The target was tRNA_anti-like, from a Saprospiraceae bacterium.

Target sequence: MKKYYLGISLIIFCIAGFYVYSTYNKPHKNLLNQKAEFVVKPDEWILEFDTDEVKALNKYLNKIVEVEATLLDVQTIENKTLWTLKTGSELVNIQCEMDPRFIKDAMKHAKKGERVRIQGLCSGKLMDIVLSQVVCLN

Starting nanobody, numbered sequentially along the chain: QVQLVESGGGLVRPGGSLRLSCAASGSSFIALNMGWYRQAPGKQRELVARIFRYGSTNYADSVKGRFTISRDNAKNAVYLQMNSLKPEDTAVYYCNALAYREGFSDYWGQGTQVTVSS

Predicted starting complex, target first:
Amino acid sequence: MKKYYLGISLIIFCIAGFYVYSTYNKPHKNLLNQKAEFVVKPDEWILEFDTDEVKALNKYLNKIVEVEATLLDVQTIENKTLWTLKTGSELVNIQCEMDPRFIKDAMKHAKKGERVRIQGLCSGKLMDIVLSQVVCLN
Amino acid sequence: QVQLVESGGGLVRPGGSLRLSCAASGSSFIALNMGWYRQAPGKQRELVARIFRYGSTNYADSVKGRFTISRDNAKNAVYLQMNSLKPEDTAVYYCNALAYREGFSDYWGQGTQVTVSS
């Protein structure tokens, strides 16, 4: 009977659709008042990704991560403020998409070369580690 | 469709100079940073130099004082002036661009060979 294959296919489609819906329709969190699930040091964080990238992504993806690091650069593109943080690696920086709701307070601390304490959602890793909805905790 | 195209590689004697160029082709995009990485045979790819959109730079320690990165934002182009070349600079040099469009994306060139030999 082909109806079992149709039923199984529909279930798989609904699971995939629910996953996509869940991922894209999550409420934007206010990270300013939430506790980070992880507090990391840049050097140790990079090492986790270098050791086993798949395991590190499973651990950190979509989690709130707090990190303290030196601010290298501040850029504005398409009404988004982007911070680049230094790590101990010459290969890897931390790229931060700043939360626009809190950007005025964050920019009080945006001096290149100074240390900043931030938290954000880990969105993954390209060459650099990528965080979104980033707030400054200083 | 974005393609990064490198040029300027070649064979040069120790102490010589080369200028690498890389430009985006095929479409417009706004790069946050652009840079050069290199990979020697049997080694991992490493950063050589990176330049951010507003001019800040980052260099590997091994090339500081010898290499200079610059960019032309109007052309989406990045340049690497390599002076005082050493045999250990021999590698394939790759152009990289990080862009932001509804998120971060990396783009890579296919690479250009630089050989420093007597």

All structures and outcomes described here were computed predictions, and none was tested at the bench.

The first candidate carried Y100V in CDR3. The binder's Tyr100 had rested against target Lys80, Leu82 and Glu97, hydrogen-bonding to the glutamate. The mutation left the predicted hold on the target far looser than that of the starting design, which remained the baseline. No reliable pose emerged, probably because valine was too short to cover the surface reached by the ring.

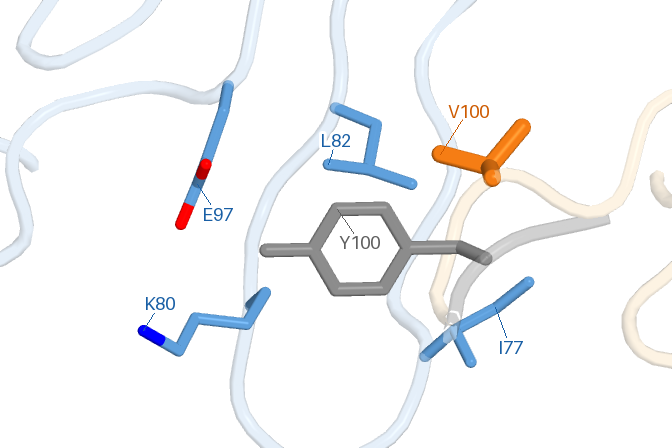
Y100V is overlaid on the earlier pose near target Ile77, Lys80, Leu82 and Glu97, with the old side chain gray, the new one orange and target residues blue. Each close-up shows one of several predicted models, with close polar atoms joined by dashes; the text follows the consensus of the predictions, so the two can differ.

Next came L98Y, at a CDR3 leucine that lay against target Gln95. Judged against the baseline, it conferred greatly diminished predicted binding. The binder could not be placed with confidence, and tyrosine may have been too bulky for the space.

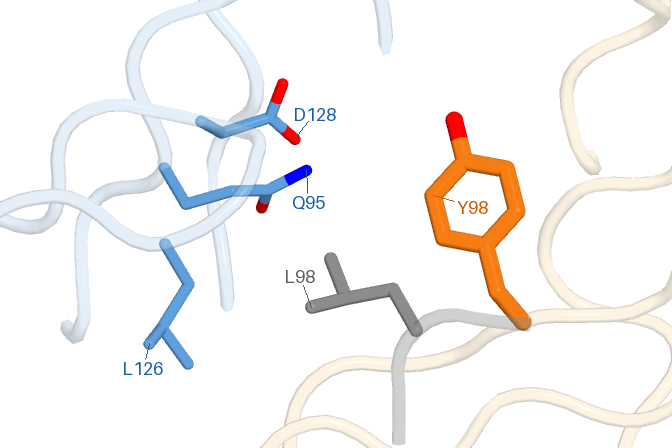
L98Y is shown with target Gln95, Leu126 and Asp128.

I30T/R101K changed CDR1's Ile30, which touched target Ile77, and CDR3's Arg101, which grazed target Glu78. This variant was predicted to be a much weaker binder than the baseline. Its pose was uncertain. Losing a hydrophobic contact at position 30 was a plausible cause, but the two effects could not be separated.

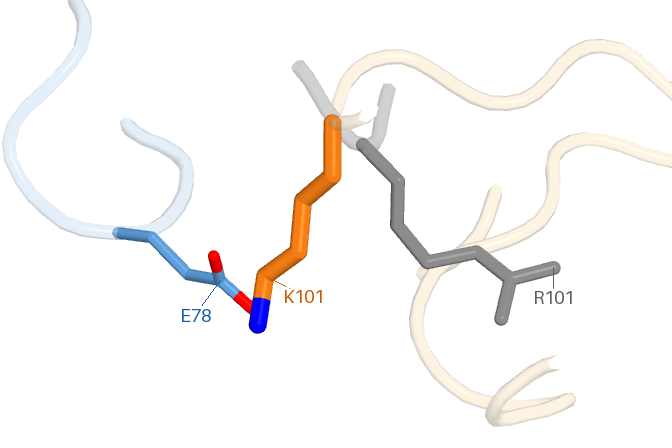
R101K is shown with target Glu78.

Y54R/Y100M replaced two binder tyrosines, one against target Gln75 and the other against target Lys80, Leu82 and Glu97. The pair left the modelled grip far looser than the baseline's. No dependable pose was found. Flexible methionine may have substituted poorly for a flat ring, although the arginine could also have been responsible.

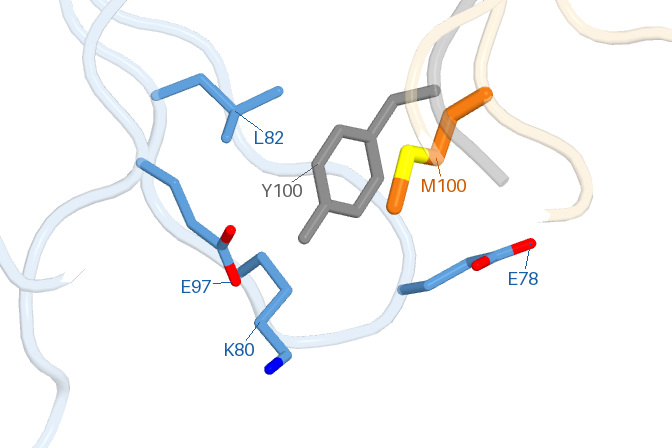
Y100M is overlaid on the earlier pose near target Glu78, Lys80, Leu82 and Glu97.

N58G/Y100F removed a CDR2 side chain that brushed target Glu90, along with the hydroxyl of Tyr100, the hydrogen-bond partner of target Glu97. Relative to the baseline, it conferred greatly improved predicted binding, and both mutations were carried forward. Phe100 kept the old packing and added target Ile77. Elsewhere, binder Asn33 gained a hydrogen bond to target Asp128, and binder Arg50 one to the backbone of target Met127, while binder Phe52, Tyr54 and Trp108 lost some packing. The hydroxyl thus seemed dispensable, though neither mutation could be credited alone.

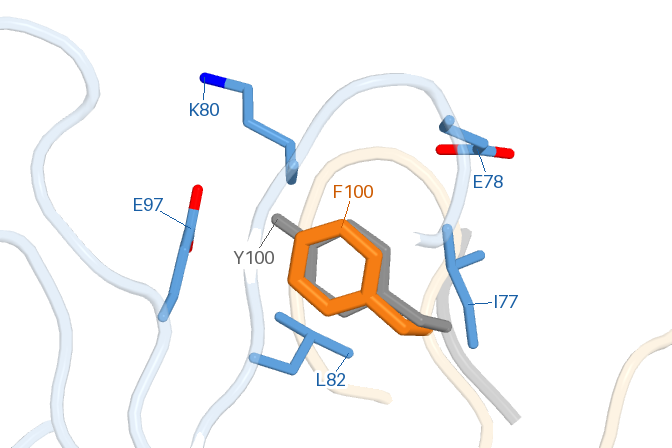
Y100F is shown with target Ile77, Lys80, Leu82 and Glu97.

G58V/S105A altered two binder residues with only glancing contacts, Gly58 near target Glu90 and Leu91, and Ser105 near target Leu126. The variant was computed to bind much more weakly than the new baseline. It had no well-defined pose, perhaps because branched valine fitted badly where glycine had been, though the alanine could not be ruled out.

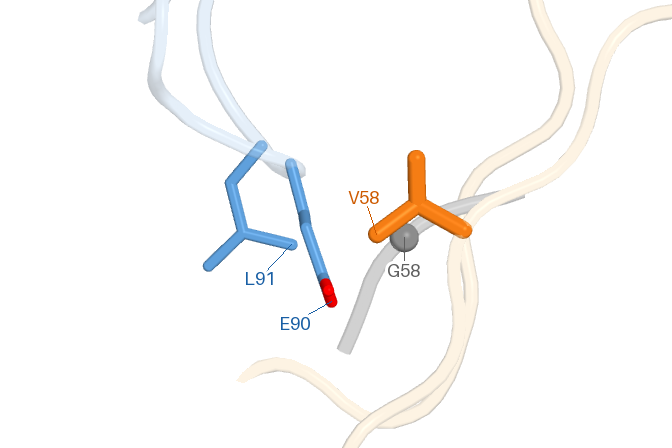
G58V is shown with target Glu90 and Leu91.

E102I/D106P removed two CDR3 acids. Glu102 had shared a backbone hydrogen bond with target Glu78, and Asp106 had leaned on target Leu126. These mutations left the predicted hold far looser than the baseline's. The binder's placement became unreliable. Proline restricts the backbone and may have distorted the loop, but it was not tried alone.

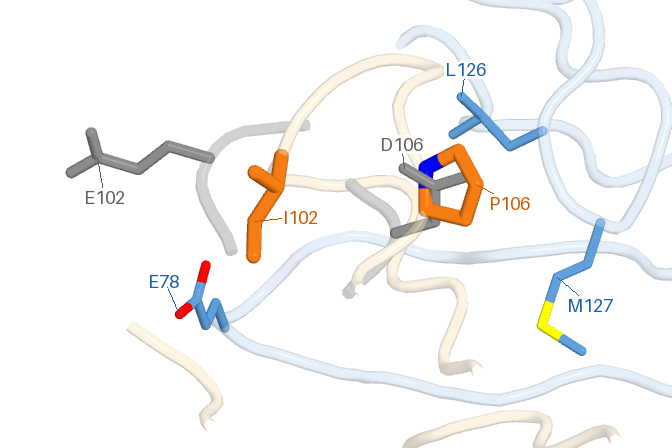
E102I/D106P is overlaid on the earlier pose near target Glu78, Leu126 and Met127.

R50N changed a CDR2 arginine that formed a salt bridge with target Asp128 and met target Leu91 and Met127 through packing and hydrogen bonds to their backbones. Compared with the baseline, it sharply diminished predicted binding. No convincing pose remained, presumably because short, neutral asparagine supplied neither the reach nor the charge.

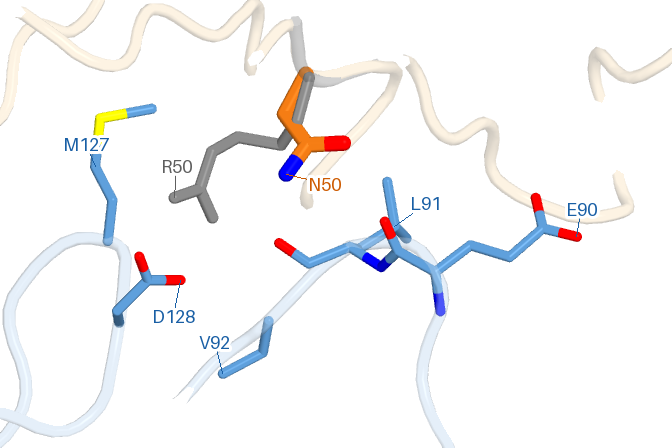
R50N is overlaid on the earlier pose near target Leu91, Met127 and Asp128.

F100I exchanged the ring lying across target Ile77, Lys80, Leu82 and Glu97 for a branched aliphatic side chain. The candidate was a much weaker predicted binder than the baseline. It too lacked a trustworthy pose. Together with the valine and methionine results, this suggested that position 100 needed aromatic shape as well as hydrophobicity.

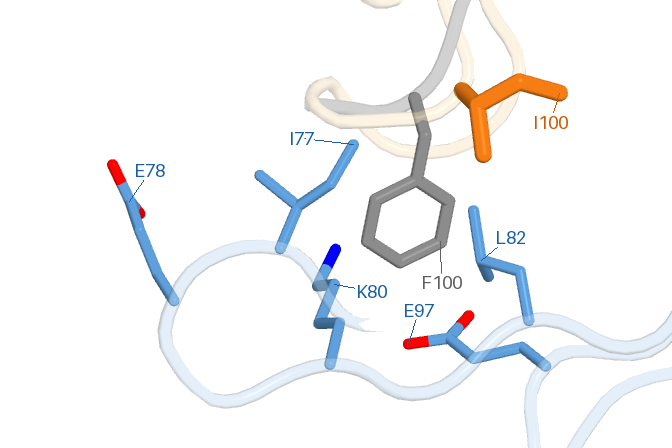
F100I is shown with target Ile77, Lys80, Leu82 and Glu97.

N33K/E102G changed CDR1's Asn33, hydrogen-bonded to target Asp128, and CDR3's Glu102, linked by a backbone hydrogen bond to target Glu78. The pair left the predicted hold tighter and became part of the baseline. Lys33 formed a salt bridge with target Asp128, hydrogen-bonded to target Asn93 and the Leu91 backbone, and lay against target Met127. Binder Arg50 shifted its hydrogen bonding to the backbone of target Glu90, and Gly102 kept the Glu78 bond. The lysine's network was an attractive explanation, but removing a negative charge near target Glu78 may also have helped.

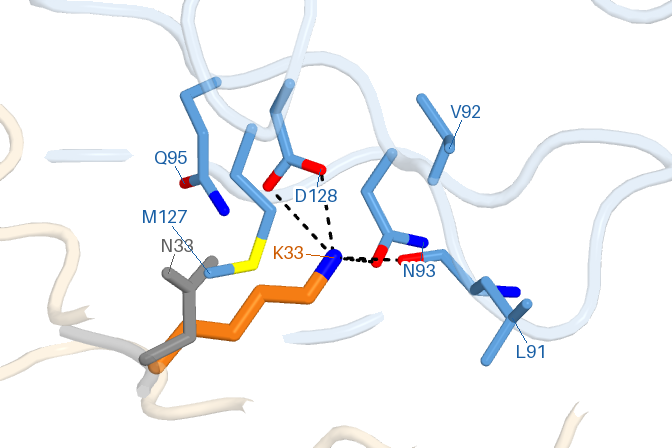
N33K is shown with target Leu91, Asn93, Met127 and Asp128.

K33Y/R50I replaced both the lysine paired with target Asp128 and the arginine contacting target Glu90 and Leu91. Judged against the updated baseline, it conferred far poorer predicted binding. The complex could not be modelled confidently, plausibly because two positive hydrogen-bond donors had been withdrawn from an acidic region.

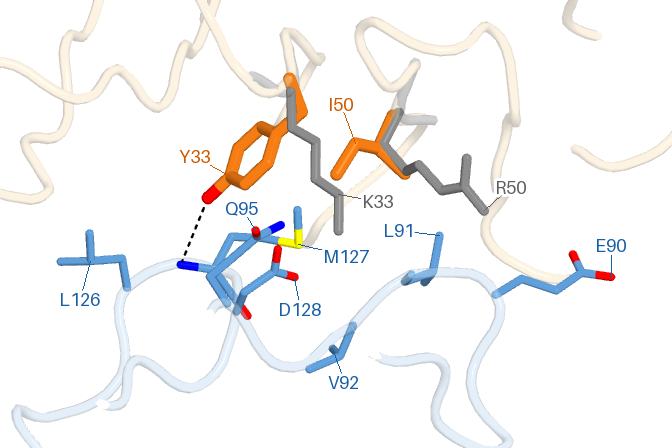
K33Y/R50I is shown with target Glu90, Leu91, Met127 and Asp128.

K33W/G58N put tryptophan in place of that same lysine and restored asparagine where Gly58 skimmed target Glu90 and Leu91. This variant was expected to bind much more weakly than the baseline. Trp33 only grazed target Gln95 and Asp128, and Asn58 scarcely reached target Asn93. Binder Arg50 took over the Asp128 salt bridge but gave up its Glu90 and Leu91 contacts, apparently a poor exchange for the lysine's network. Either mutation could have contributed.

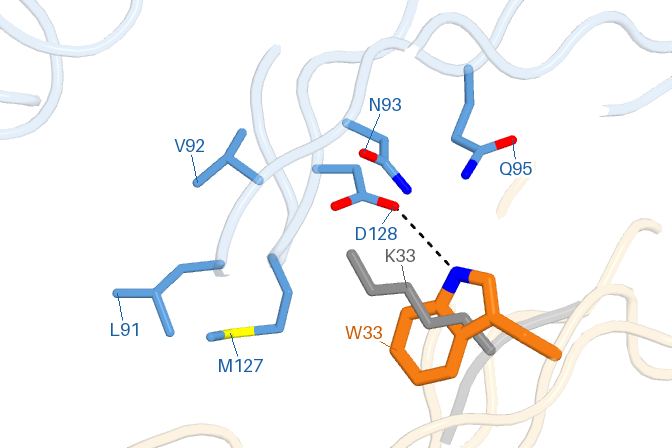
K33W is shown with target Asn93, Gln95, Met127 and Asp128.

G35S/R50Y altered binder Gly35, in faint contact with target Met127, and binder Arg50, beside target Glu90 and Leu91. It left the computed hold looser than the baseline's, though the drop was smaller than the earlier ones. Ser35 made no consistent contact, Tyr50 settled on target Leu72, and binder Lys33 lost its hydrogen bonds to target Leu91 and Asn93. Part of the cost may therefore have come through an unmutated neighbor.

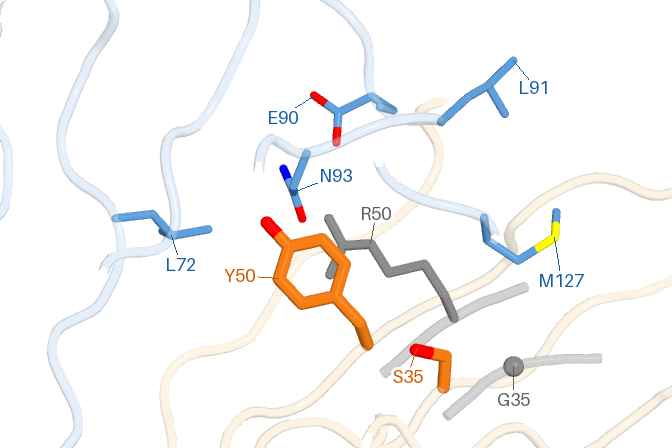
G35S/R50Y is shown with target Leu72, Glu90, Leu91 and Met127.

F52Y/G58Y introduced two CDR2 tyrosines where Phe52 had rested on target Thr84 and Gly58 had lightly met target Glu90 and Leu91. Against the baseline, it conferred greatly reduced predicted binding. Tyr52 hydrogen-bonded to target Asn93 and Tyr58 pressed against target Glu90, while binder Lys33 and Arg50 lost packing on target Asp128 and Leu91, respectively. The additions may have unsettled more useful contacts.

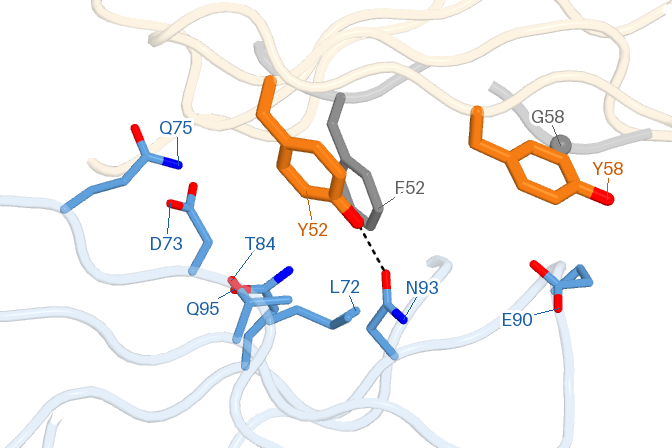
F52Y/G58Y is shown with target Thr84, Glu90 and Asn93.

D106E lengthened the CDR3 acid lying against target Leu126 by one methylene. The variant was predicted to be a stronger binder than the baseline and replaced it. Glu106 kept that packing and added a hydrogen bond to the backbone of target Met127, although binder Tyr37 lost its contact with that methionine. Aspartate had made this bond in the starting design, so the extra reach probably recovered it in an interface that had since shifted.

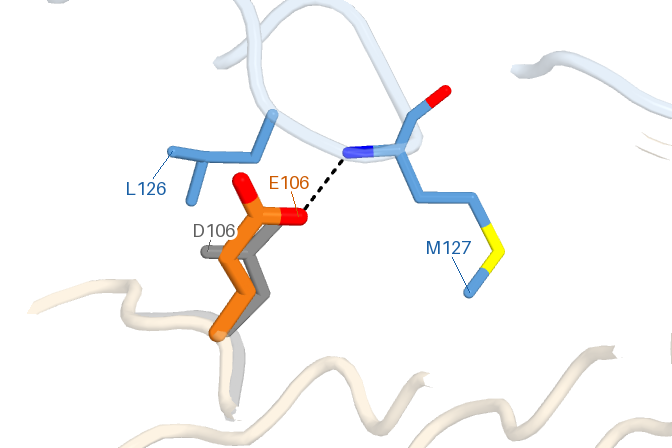
D106E is shown with target Leu126 and Met127.

R50W replaced the arginine that touched target Leu91 and hydrogen-bonded to the backbone of target Glu90. It left the modelled grip far looser than the baseline's. Trp50 preserved both contacts and added target Leu72, but binder Lys33 lost its bond to the target Leu91 backbone, and binder Tyr54 and Leu98 lost some packing. As with every replacement of Arg50, the missing positive charge was a possible cause.

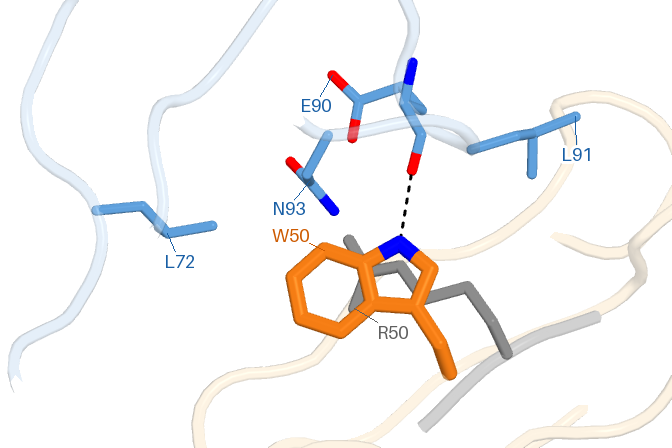
R50W is shown with target Leu72, Glu90, Leu91 and Asn93.

G58S added a small polar side chain where the binder's glycine just brushed target Glu90 and Leu91. Judged against the baseline, it conferred much weaker predicted binding. Ser58 lay against Glu90 and hydrogen-bonded to its backbone, while binder Arg50 lost its own bond there and turned toward target Leu91 and Met127. Serine may have displaced the arginine, but the contacts did not explain so large a loss.

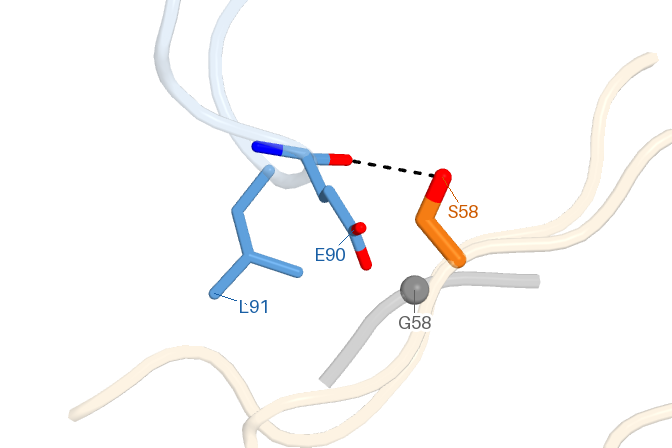
G58S is shown with target Glu90 and Leu91.

The best design overall carried N33K/N58G/Y100F/E102G/D106E. It had a confidently modelled interface and was predicted to bind far better than the starting nanobody.

Final sequence: QVQLVESGGGLVRPGGSLRLSCAASGSSFIALKMGWYRQAPGKQRELVARIFRYGSTGYADSVKGRFTISRDNAKNAVYLQMNSLKPEDTAVYYCNALAFRGGFSEYWGQGTQVTVSS

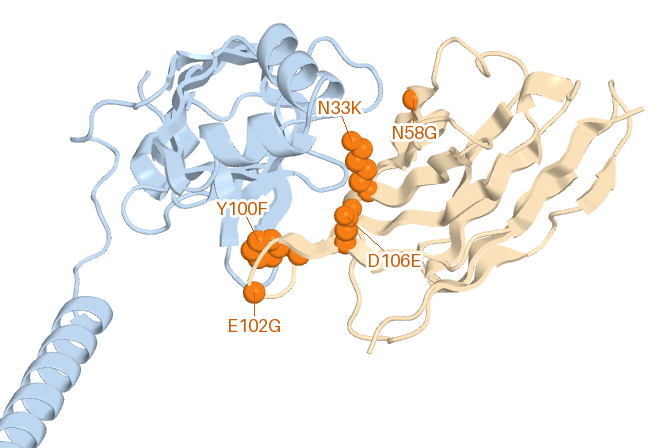
The final complex is shown with the target pale blue, the binder pale orange and the side chains that differ from the start as orange spheres.

Taken together, the predictions favored a binder that combined aromatic packing with well-placed positive charge. Binder Phe100 covered target Ile77, Lys80, Leu82 and Glu97, supported by the hydrophobic binder residues Ile30, Leu32 and Phe104. Binder Lys33 paired with target Asp128, while binder Arg50 engaged target Glu90 and Leu91. Glutamate was preferred to aspartate at binder position 106, where it reached the target Met127 backbone, and leucine to tyrosine at position 98. Glycine suited position 58, where even serine was costly.

The predictions disfavored candidates with a nonaromatic side chain at binder position 100, a neutral one at 50, a bulky ring at 33 or 98, or any of the side chains tried at 58, though some of this evidence came only from paired mutations. A new contact was no guarantee of better predicted binding, especially when it disturbed those already made by the binder's Lys33 and Arg50.